Student: The target is a response regulator from Stenotrophomonas, possibly just one domain of it.

Its sequence is: MGERAMATDAYSQGRLGSLLVMEDDPDLSGMLKEILAMQGYEVDVVASAADAFDRIEAKAFHAAILDIQTQDGASMSVADYLLSHRIPYMFASGVPNPQLPDAHQWATFLPKPYRIKELMSALDRTRQIGIPV

The starting 63-residue minibinder is: NDNVSNDDFVVSQDDVDAVKALARKVKAGASPEEVEREFRRLVEALGMSRRLGAALVFHYAAQ

Backbone model:
């Protein structure tokens, strides 16, 4: 991709790509969907690992936001799948110091509560970093 | 003219509950005057743009 194809275009600012959001609180996931959609993303929300796997198999995503609610491993199994499919991902968590597997400690981590700016910055960083080789 | 206030909003359950409370009044048929008054208070109190606030209220009212 040449730098001319990468040049910013006011037209393209409203299309940022497709996001997968894993969040099991339907009120919070609804709010996140509207916020991210207004920023220019197409957003799919899932509440379970099974739904996440189905959605990843059905369409392409540019990045994912994984909520860590418990240490039960559901979001880590989705992170494993995203990593193997080279889909960039980040974590959001109300747990202040989650014990992440070594394979996922490189990923951007956003503590709750967060401002919209902090979410957008974390998401930009996630997309910029991509998946480590 | 209102997009910059989006950046100050904190994503929290209390703010979701406040939005849902207005959405319930809209769904129950509150007058346009009452809705506009409550909406103005909501977006000011939460530090969100009118555009974001409207999208959220509509989202929850449509459920």
């Amino acid at each position: 991709m040449g730098e001319r194809a990468m040049a910013t275009d006011a037209y393209s600012q409203g299309r940022l790509g497709s996001l997968l959001v894993m969040e099991d609180d339907p009120d919070l996931s609804g709010m996140l969907k509207e916020i991210l959609a207004m920023q220019g993303y197409e957003v799919d929300v899932v509440a379970s690992a099974a739904d996440a796997f189905d959605r990843i198999e059905a369409k392409a995503f540019h990045a994912a936001i994984l909520d860590i609610q418990t240490q039960d491993g559901a979001s880590m199994s989705v992170a494993d799948y995203l990593l193997s499919h080279r889909i960039p991902y980040m974590f959001a968590s109300g747990v202040p110091n989650p014990q992440l597997p070594d394979a996922h400690q490189w990923a951007t981590f956003l503590p709750k509560p967060y401002r919209i700016k902090e979410l957008m910055s974390a998401l930009d960083r996630t997309r910029q970093i991509g998946i480590p080789v | 003219n209102d997009n910059v206030s989006n950046d100050d909003f904190v994503v929290s359950q209390d703010d979701v509950d406040a939005v849902k409370a207005l959405a319930r009044k809209v769904k129950a048929g509150a007058s346009p005057e009452e809705v506009e008054r409550e909406f103005r208070r909501l977006v000011e109190a939460l530090g969100m743009s009118r555009r974001l606030g409207a999208a959220l209220v509509f989202h929850y009212a449509a459920q």

Where do they meet?

Tutor: The target offers a helical face running from Asp27 to Met38 and a neighbouring stretch from Pro113 to Lys117. The binder's first and third helices cover that face, while its opening loop follows the stretch. Every structure and outcome here is computed, not measured.

Student: Does a candidate with Asp7 to Gln, Phe9 to Trp and Ala55 to Ile hold on as well as the start?

Tutor: No, it is predicted to hold less well. The original Phe9 sits against target Met31, Ile35 and Ile116. Tryptophan may crowd them, but no reliable pose emerges, and the replacements cannot be judged separately.

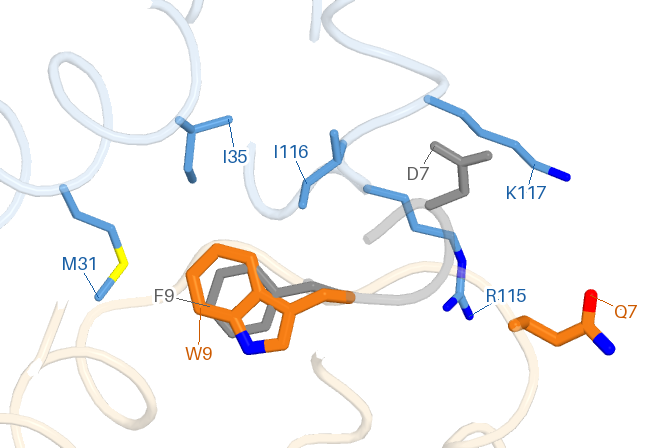
Phe9 to Trp and Asp7 to Gln near target Ile116 and Lys117, with old side chains gray, new ones orange and target residues blue. Only one of the repeated predictions is pictured each time, with dashes for its possible hydrogen bonds; the description keeps to bonds found in a majority of the models.

Student: Is Phe9 to Tyr favourable alone?

Tutor: No, the prediction is unfavourable, with an uncertain placement. The added hydroxyl probably suits that greasy patch poorly.

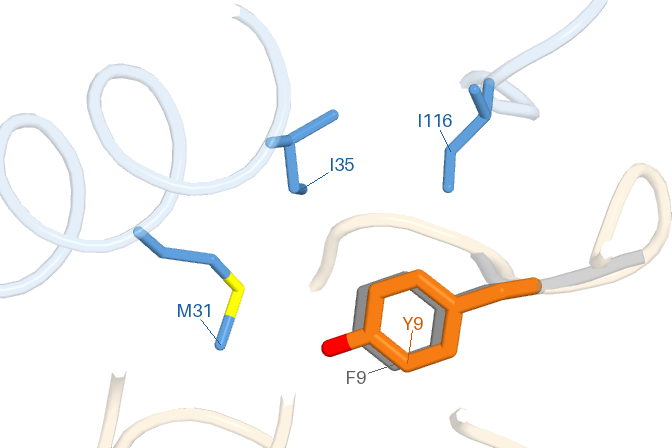
Phe9 to Tyr near target Met31, Ile35 and Ile116.

Student: Are Val16 to Arg, Lys20 to His and Ala55 to Arg likely to harm binding?

Tutor: Yes, harm is predicted. In the first helix, Val16 touches target Asp27 and Met31, and Lys20 forms a salt bridge with that aspartate. Crowding or a lost charge pair might explain why no dependable complex appears.

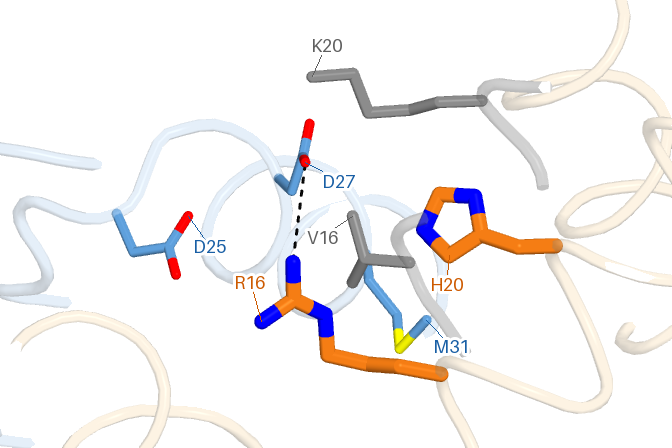
Val16 to Arg and Lys20 to His near target Asp27 and Met31.

Student: Would Asp8 to Asn with Tyr60 to Phe outcompete the start?

Tutor: Yes, it is expected to, and it becomes the working design. Loop residue 8 gives up its hydrogen bond to target Arg115's backbone. Residue 60, in the third helix, trades hydrogen bonds to the backbone of target Asp27 and Met31 for packing against Asp27. These contacts do not readily explain the gain.

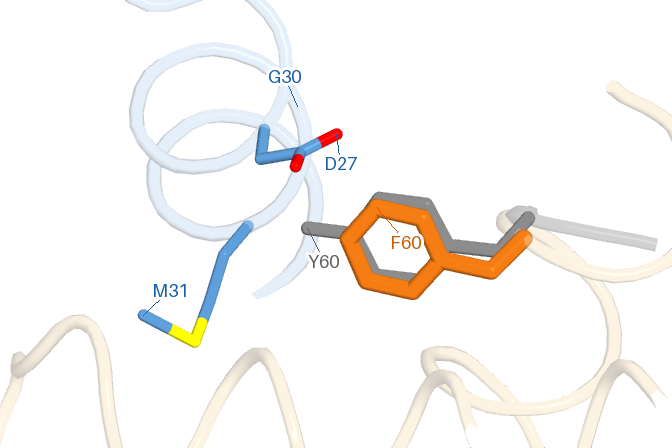
Tyr60 to Phe near target Asp27, Gly30 and Met31.

Student: Does Phe60 to Lys hold on as well?

Tutor: No, its modelled hold is weaker. Lysine gains a salt bridge with target Asp27, but the ring's packing goes, and binder His59 leaves target Gly30. The charge pair apparently fails to compensate.

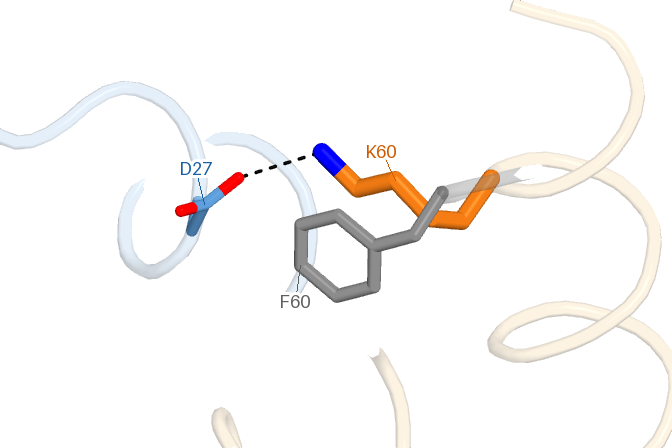
Phe60 to Lys beside target Asp27.

Student: Is His59 to Arg favourable?

Tutor: Yes, it is predicted to be, and it is kept. This third-helix position still lies against target Gly30 and Glu34, and its hydrogen bond to Glu34 becomes a salt bridge. That plausibly outweighs repulsion from nearby target Lys33.

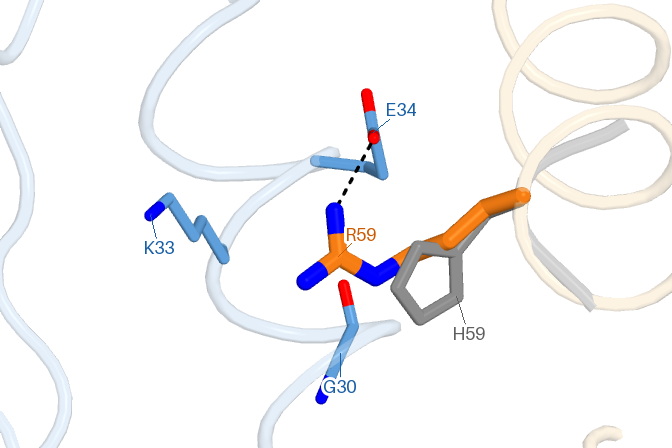
His59 to Arg near target Gly30, Lys33 and Glu34, with the old binder laid onto the new pose.

Student: Is Leu56 to Phe likely to be harmful?

Tutor: Yes, a large loss is predicted. Leucine, in the third helix, rests on target Met31 and Glu34, and the ring also reaches target Ile35. Neighbouring binder residues gain packing too, so the contacts leave the loss unexplained.

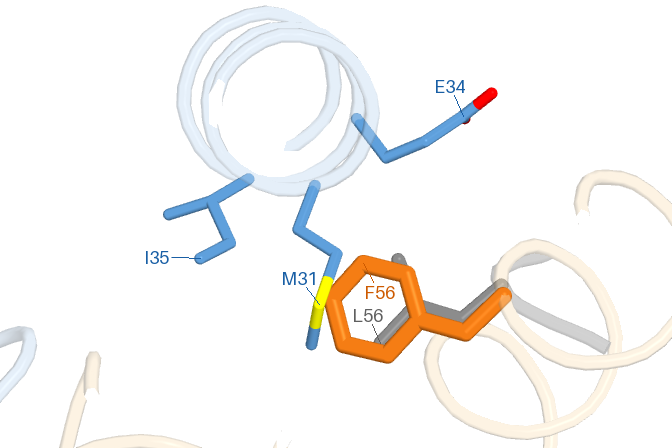
Leu56 to Phe near target Met31, Glu34 and Ile35.

Student: Would Leu56 to Phe with Arg51 to Glu and Phe58 to Arg outcompete the working design?

Tutor: Yes, it is expected to, and all three are carried forward. Phe56 again reaches target Ile35, residue 51 stays on target Met38, and residue 58 has no lasting contact either way. Binder Asp7 gains a backbone hydrogen bond with target Ile116, and Ala55 settles against target Glu34. The accompanying replacements apparently accommodate or offset the ring, though neither can be singled out.

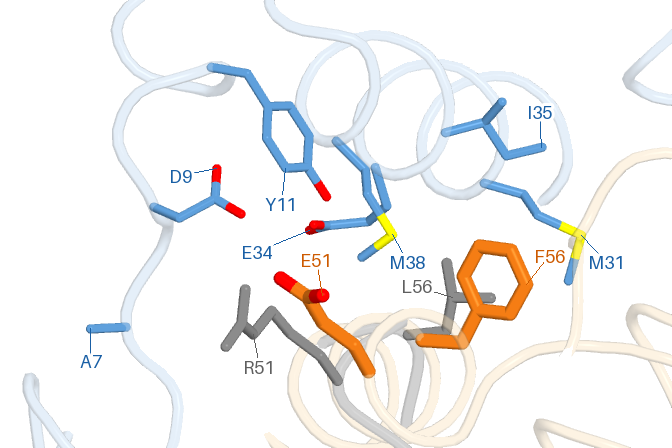
Leu56 to Phe and Arg51 to Glu with target Met31, Glu34, Ile35 and Met38.

Student: Does the hold survive Asn6 to Tyr, Phe9 to Ile and Phe56 to Ile?

Tutor: It is predicted to weaken greatly. Tyr6 reaches target Gln39, but residue 9 loses target Met31, residue 56 loses target Ile35, and binder Asp7 loses its backbone hydrogen bonds. The shorter, branched isoleucines may fill the surface poorly.

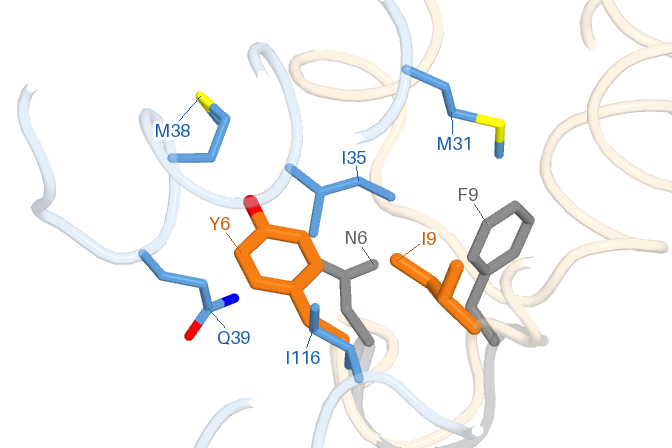
Phe9 to Ile and Asn6 to Tyr with target Met31, Gln39 and Ile116.

Student: Is Gln13 to His favourable?

Tutor: It is neutral in the prediction, so it is not adopted. Glutamine, in the first helix, only grazes the target, while histidine rests on target Leu28, apparently adding little.

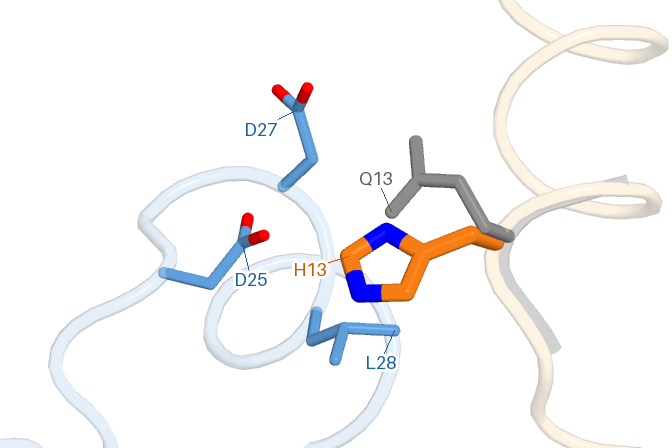
Gln13 to His near target Asp25, Asp27 and Leu28.

Student: Are Val11 to Ala and Phe60 to Met likely to hurt?

Tutor: Yes, predicted binding falls sharply, with no trustworthy pose. Loop residue Val11 lies against target Tyr114 and pairs with its backbone. Alanine could keep that bond but may support it poorly, and removing the ring from beside target Asp27 may also matter.

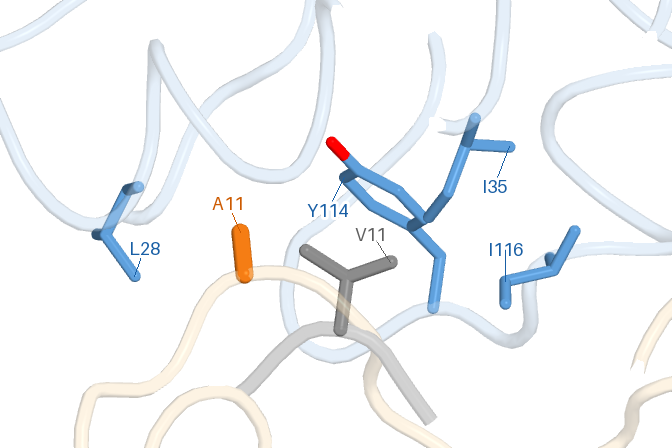
Val11 to Ala near target Leu28, Tyr114 and Ile116.

Student: Would Asp7 to Leu, Phe56 to Lys and Arg58 to Met outcompete the working design?

Tutor: No, this candidate is expected to lose heavily and cannot be placed reliably. Lysine would bring charge beside hydrophobic target Met31 and Ile35, while Leu7 might disturb the loop's pairing with target Ile116 and Lys117.

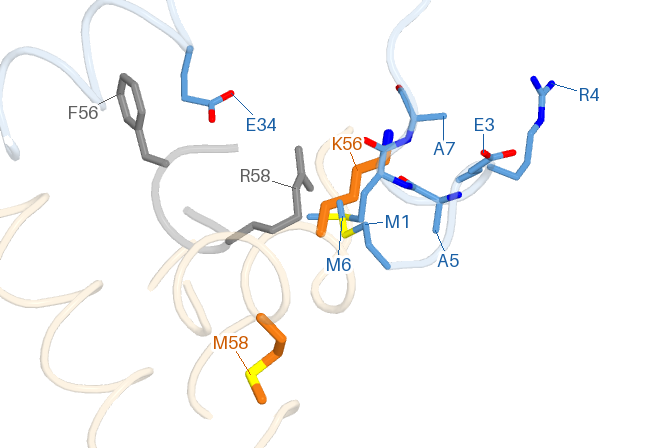
Phe56 to Lys and Arg58 to Met, laid onto the earlier pose, with target Met1, Met6 and Glu34.

Student: Does a candidate with Gln13 to His, Asp15 to Leu and Arg58 to Glu hold on as well?

Tutor: No, its computed hold is far weaker. His13 hydrogen-bonds to target Asp25 and Leu15 meets target Met31, but binder Phe9 loses that methionine and Asp7 loses its bond to target Ile116. Leucine may displace Phe9, though the charge reversal at 58 could contribute.

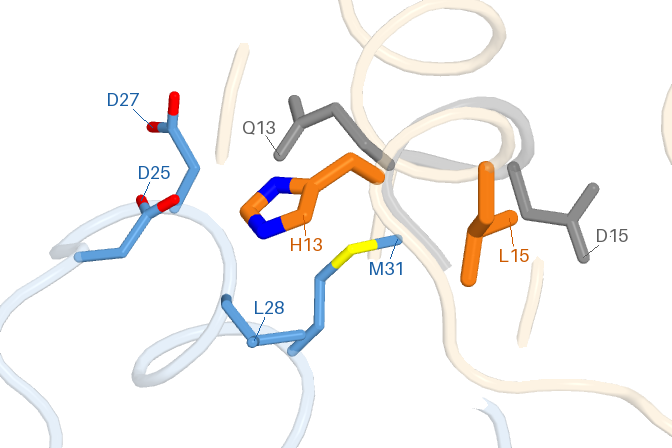
Gln13 to His and Asp15 to Leu near target Asp25, Leu28 and Met31.

Student: Is Ala55 to Phe favourable?

Tutor: No, it is predicted to be strongly unfavourable, and no clear arrangement emerges. Alanine fits against target Glu34, where a ring probably lacks room.

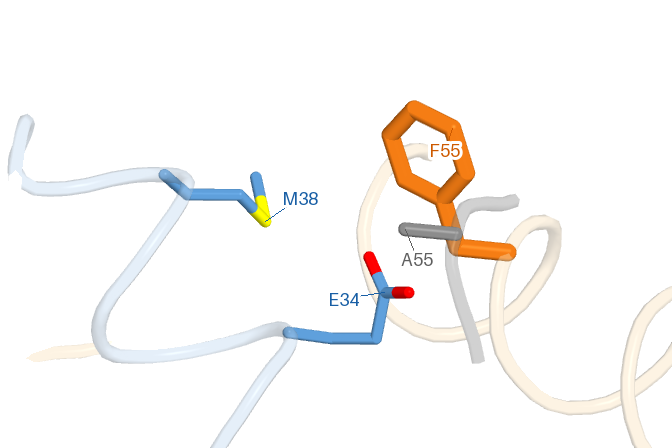
Ala55 to Phe near target Glu34 and Met38.

Student: Are Arg58 to Met and Arg59 to Leu likely to be harmful?

Tutor: No, they are predicted to be neutral, and the working design stays. Leu59 still touches target Gly30 but loses the hydrogen bond there and the salt bridge to target Glu34. That bridge seems dispensable, at least alongside Met58.

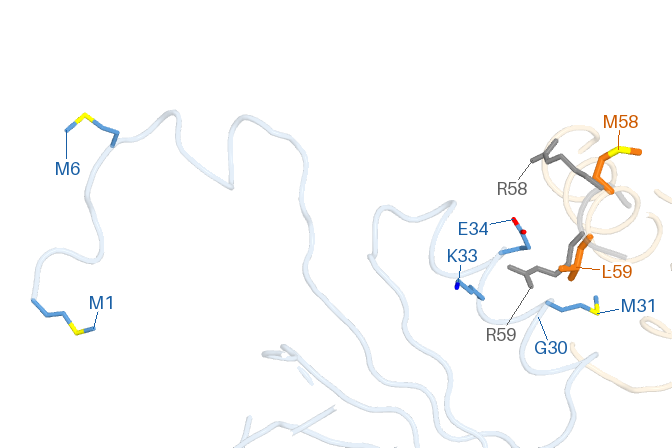
Arg59 to Leu and Arg58 to Met with target Gly30, Lys33 and Glu34.

Student: Would Phe9 to Arg, Ala55 to Ser and Phe60 to Glu win out over the working design?

Tutor: No, a heavy loss is expected, without a credible pose. Arginine would put charge on the greasy patch around target Ile116, and glutamate could repel target Asp27. Either might contribute.

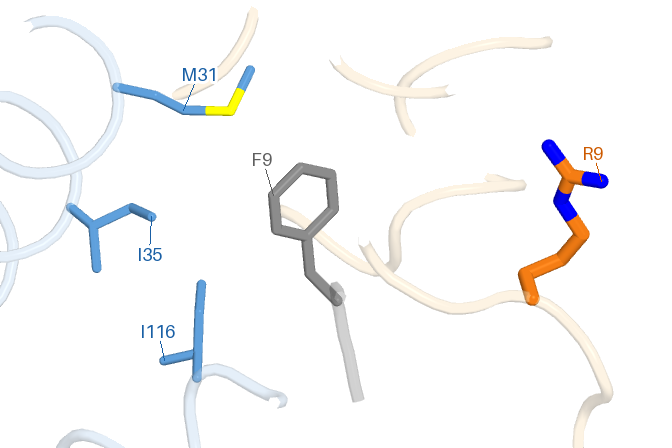
Phe9 to Arg, laid onto the earlier pose, near target Met31, Ile35 and Ile116.

Student: Does a candidate with Gln13 to His, Asp15 to Ala and Arg41 to Glu hold on as well?

Tutor: Yes, it is predicted to hold even better, and it is adopted. His13 rests on target Leu28, Ala15 meets target Met31 without displacing Phe9, and Asn8 gains contact with target Arg115. Residue 41, in the second helix, makes no stable contact. His13 alone is neutral, so the gain presumably needs at least one of the other replacements.

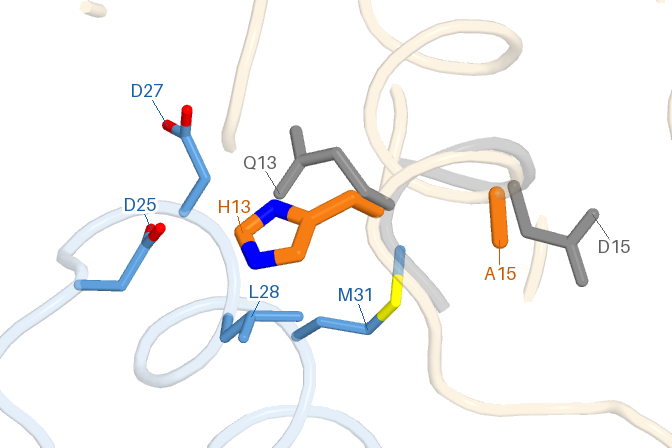
Gln13 to His and Asp15 to Ala near target Leu28 and Met31.

Student: Which design comes out best overall?

Tutor: That one, which is predicted to bind far better than the start.

Its sequence is: NDNVSNDNFVVSHDAVDAVKALARKVKAGASPEEVEREFRELVEALGMSRELGAAFVRRFAAQ

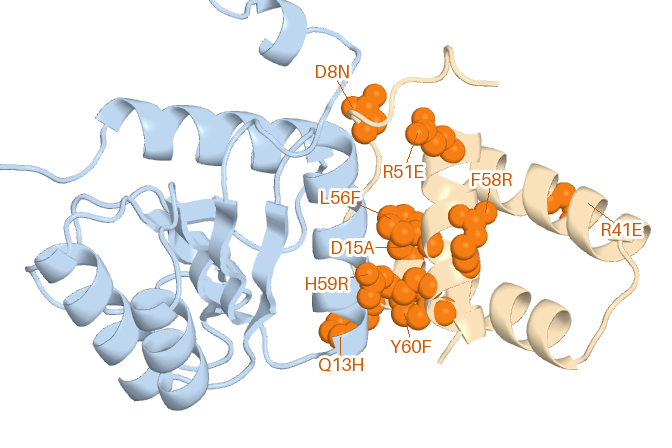
The final complex, with the target pale blue, the binder pale orange and side chains that differ from the start as orange spheres.

Student: What does this target want from a binder?

Tutor: The predictions favour a loop whose residues 7, 9 and 11 pair with the backbone of target Lys117, Ile116 and Tyr114, with Phe9 on the hydrophobic patch. The best design also sets Ala15 and Val16 against target Met31, Lys20 and Phe60 beside target Asp27, and Leu52 against target Ile35 and Met38. Binder position 55 seems best kept small, and arginine beats histidine at 59, though its salt bridge appears optional. Phe56 fares well only in the company of Glu51 and Arg58.

The predictions discourage replacing Phe9, adding bulk at 55 and putting charge at 60, and possibly at 56. They also caution against treating extra contacts as a sign of tighter binding.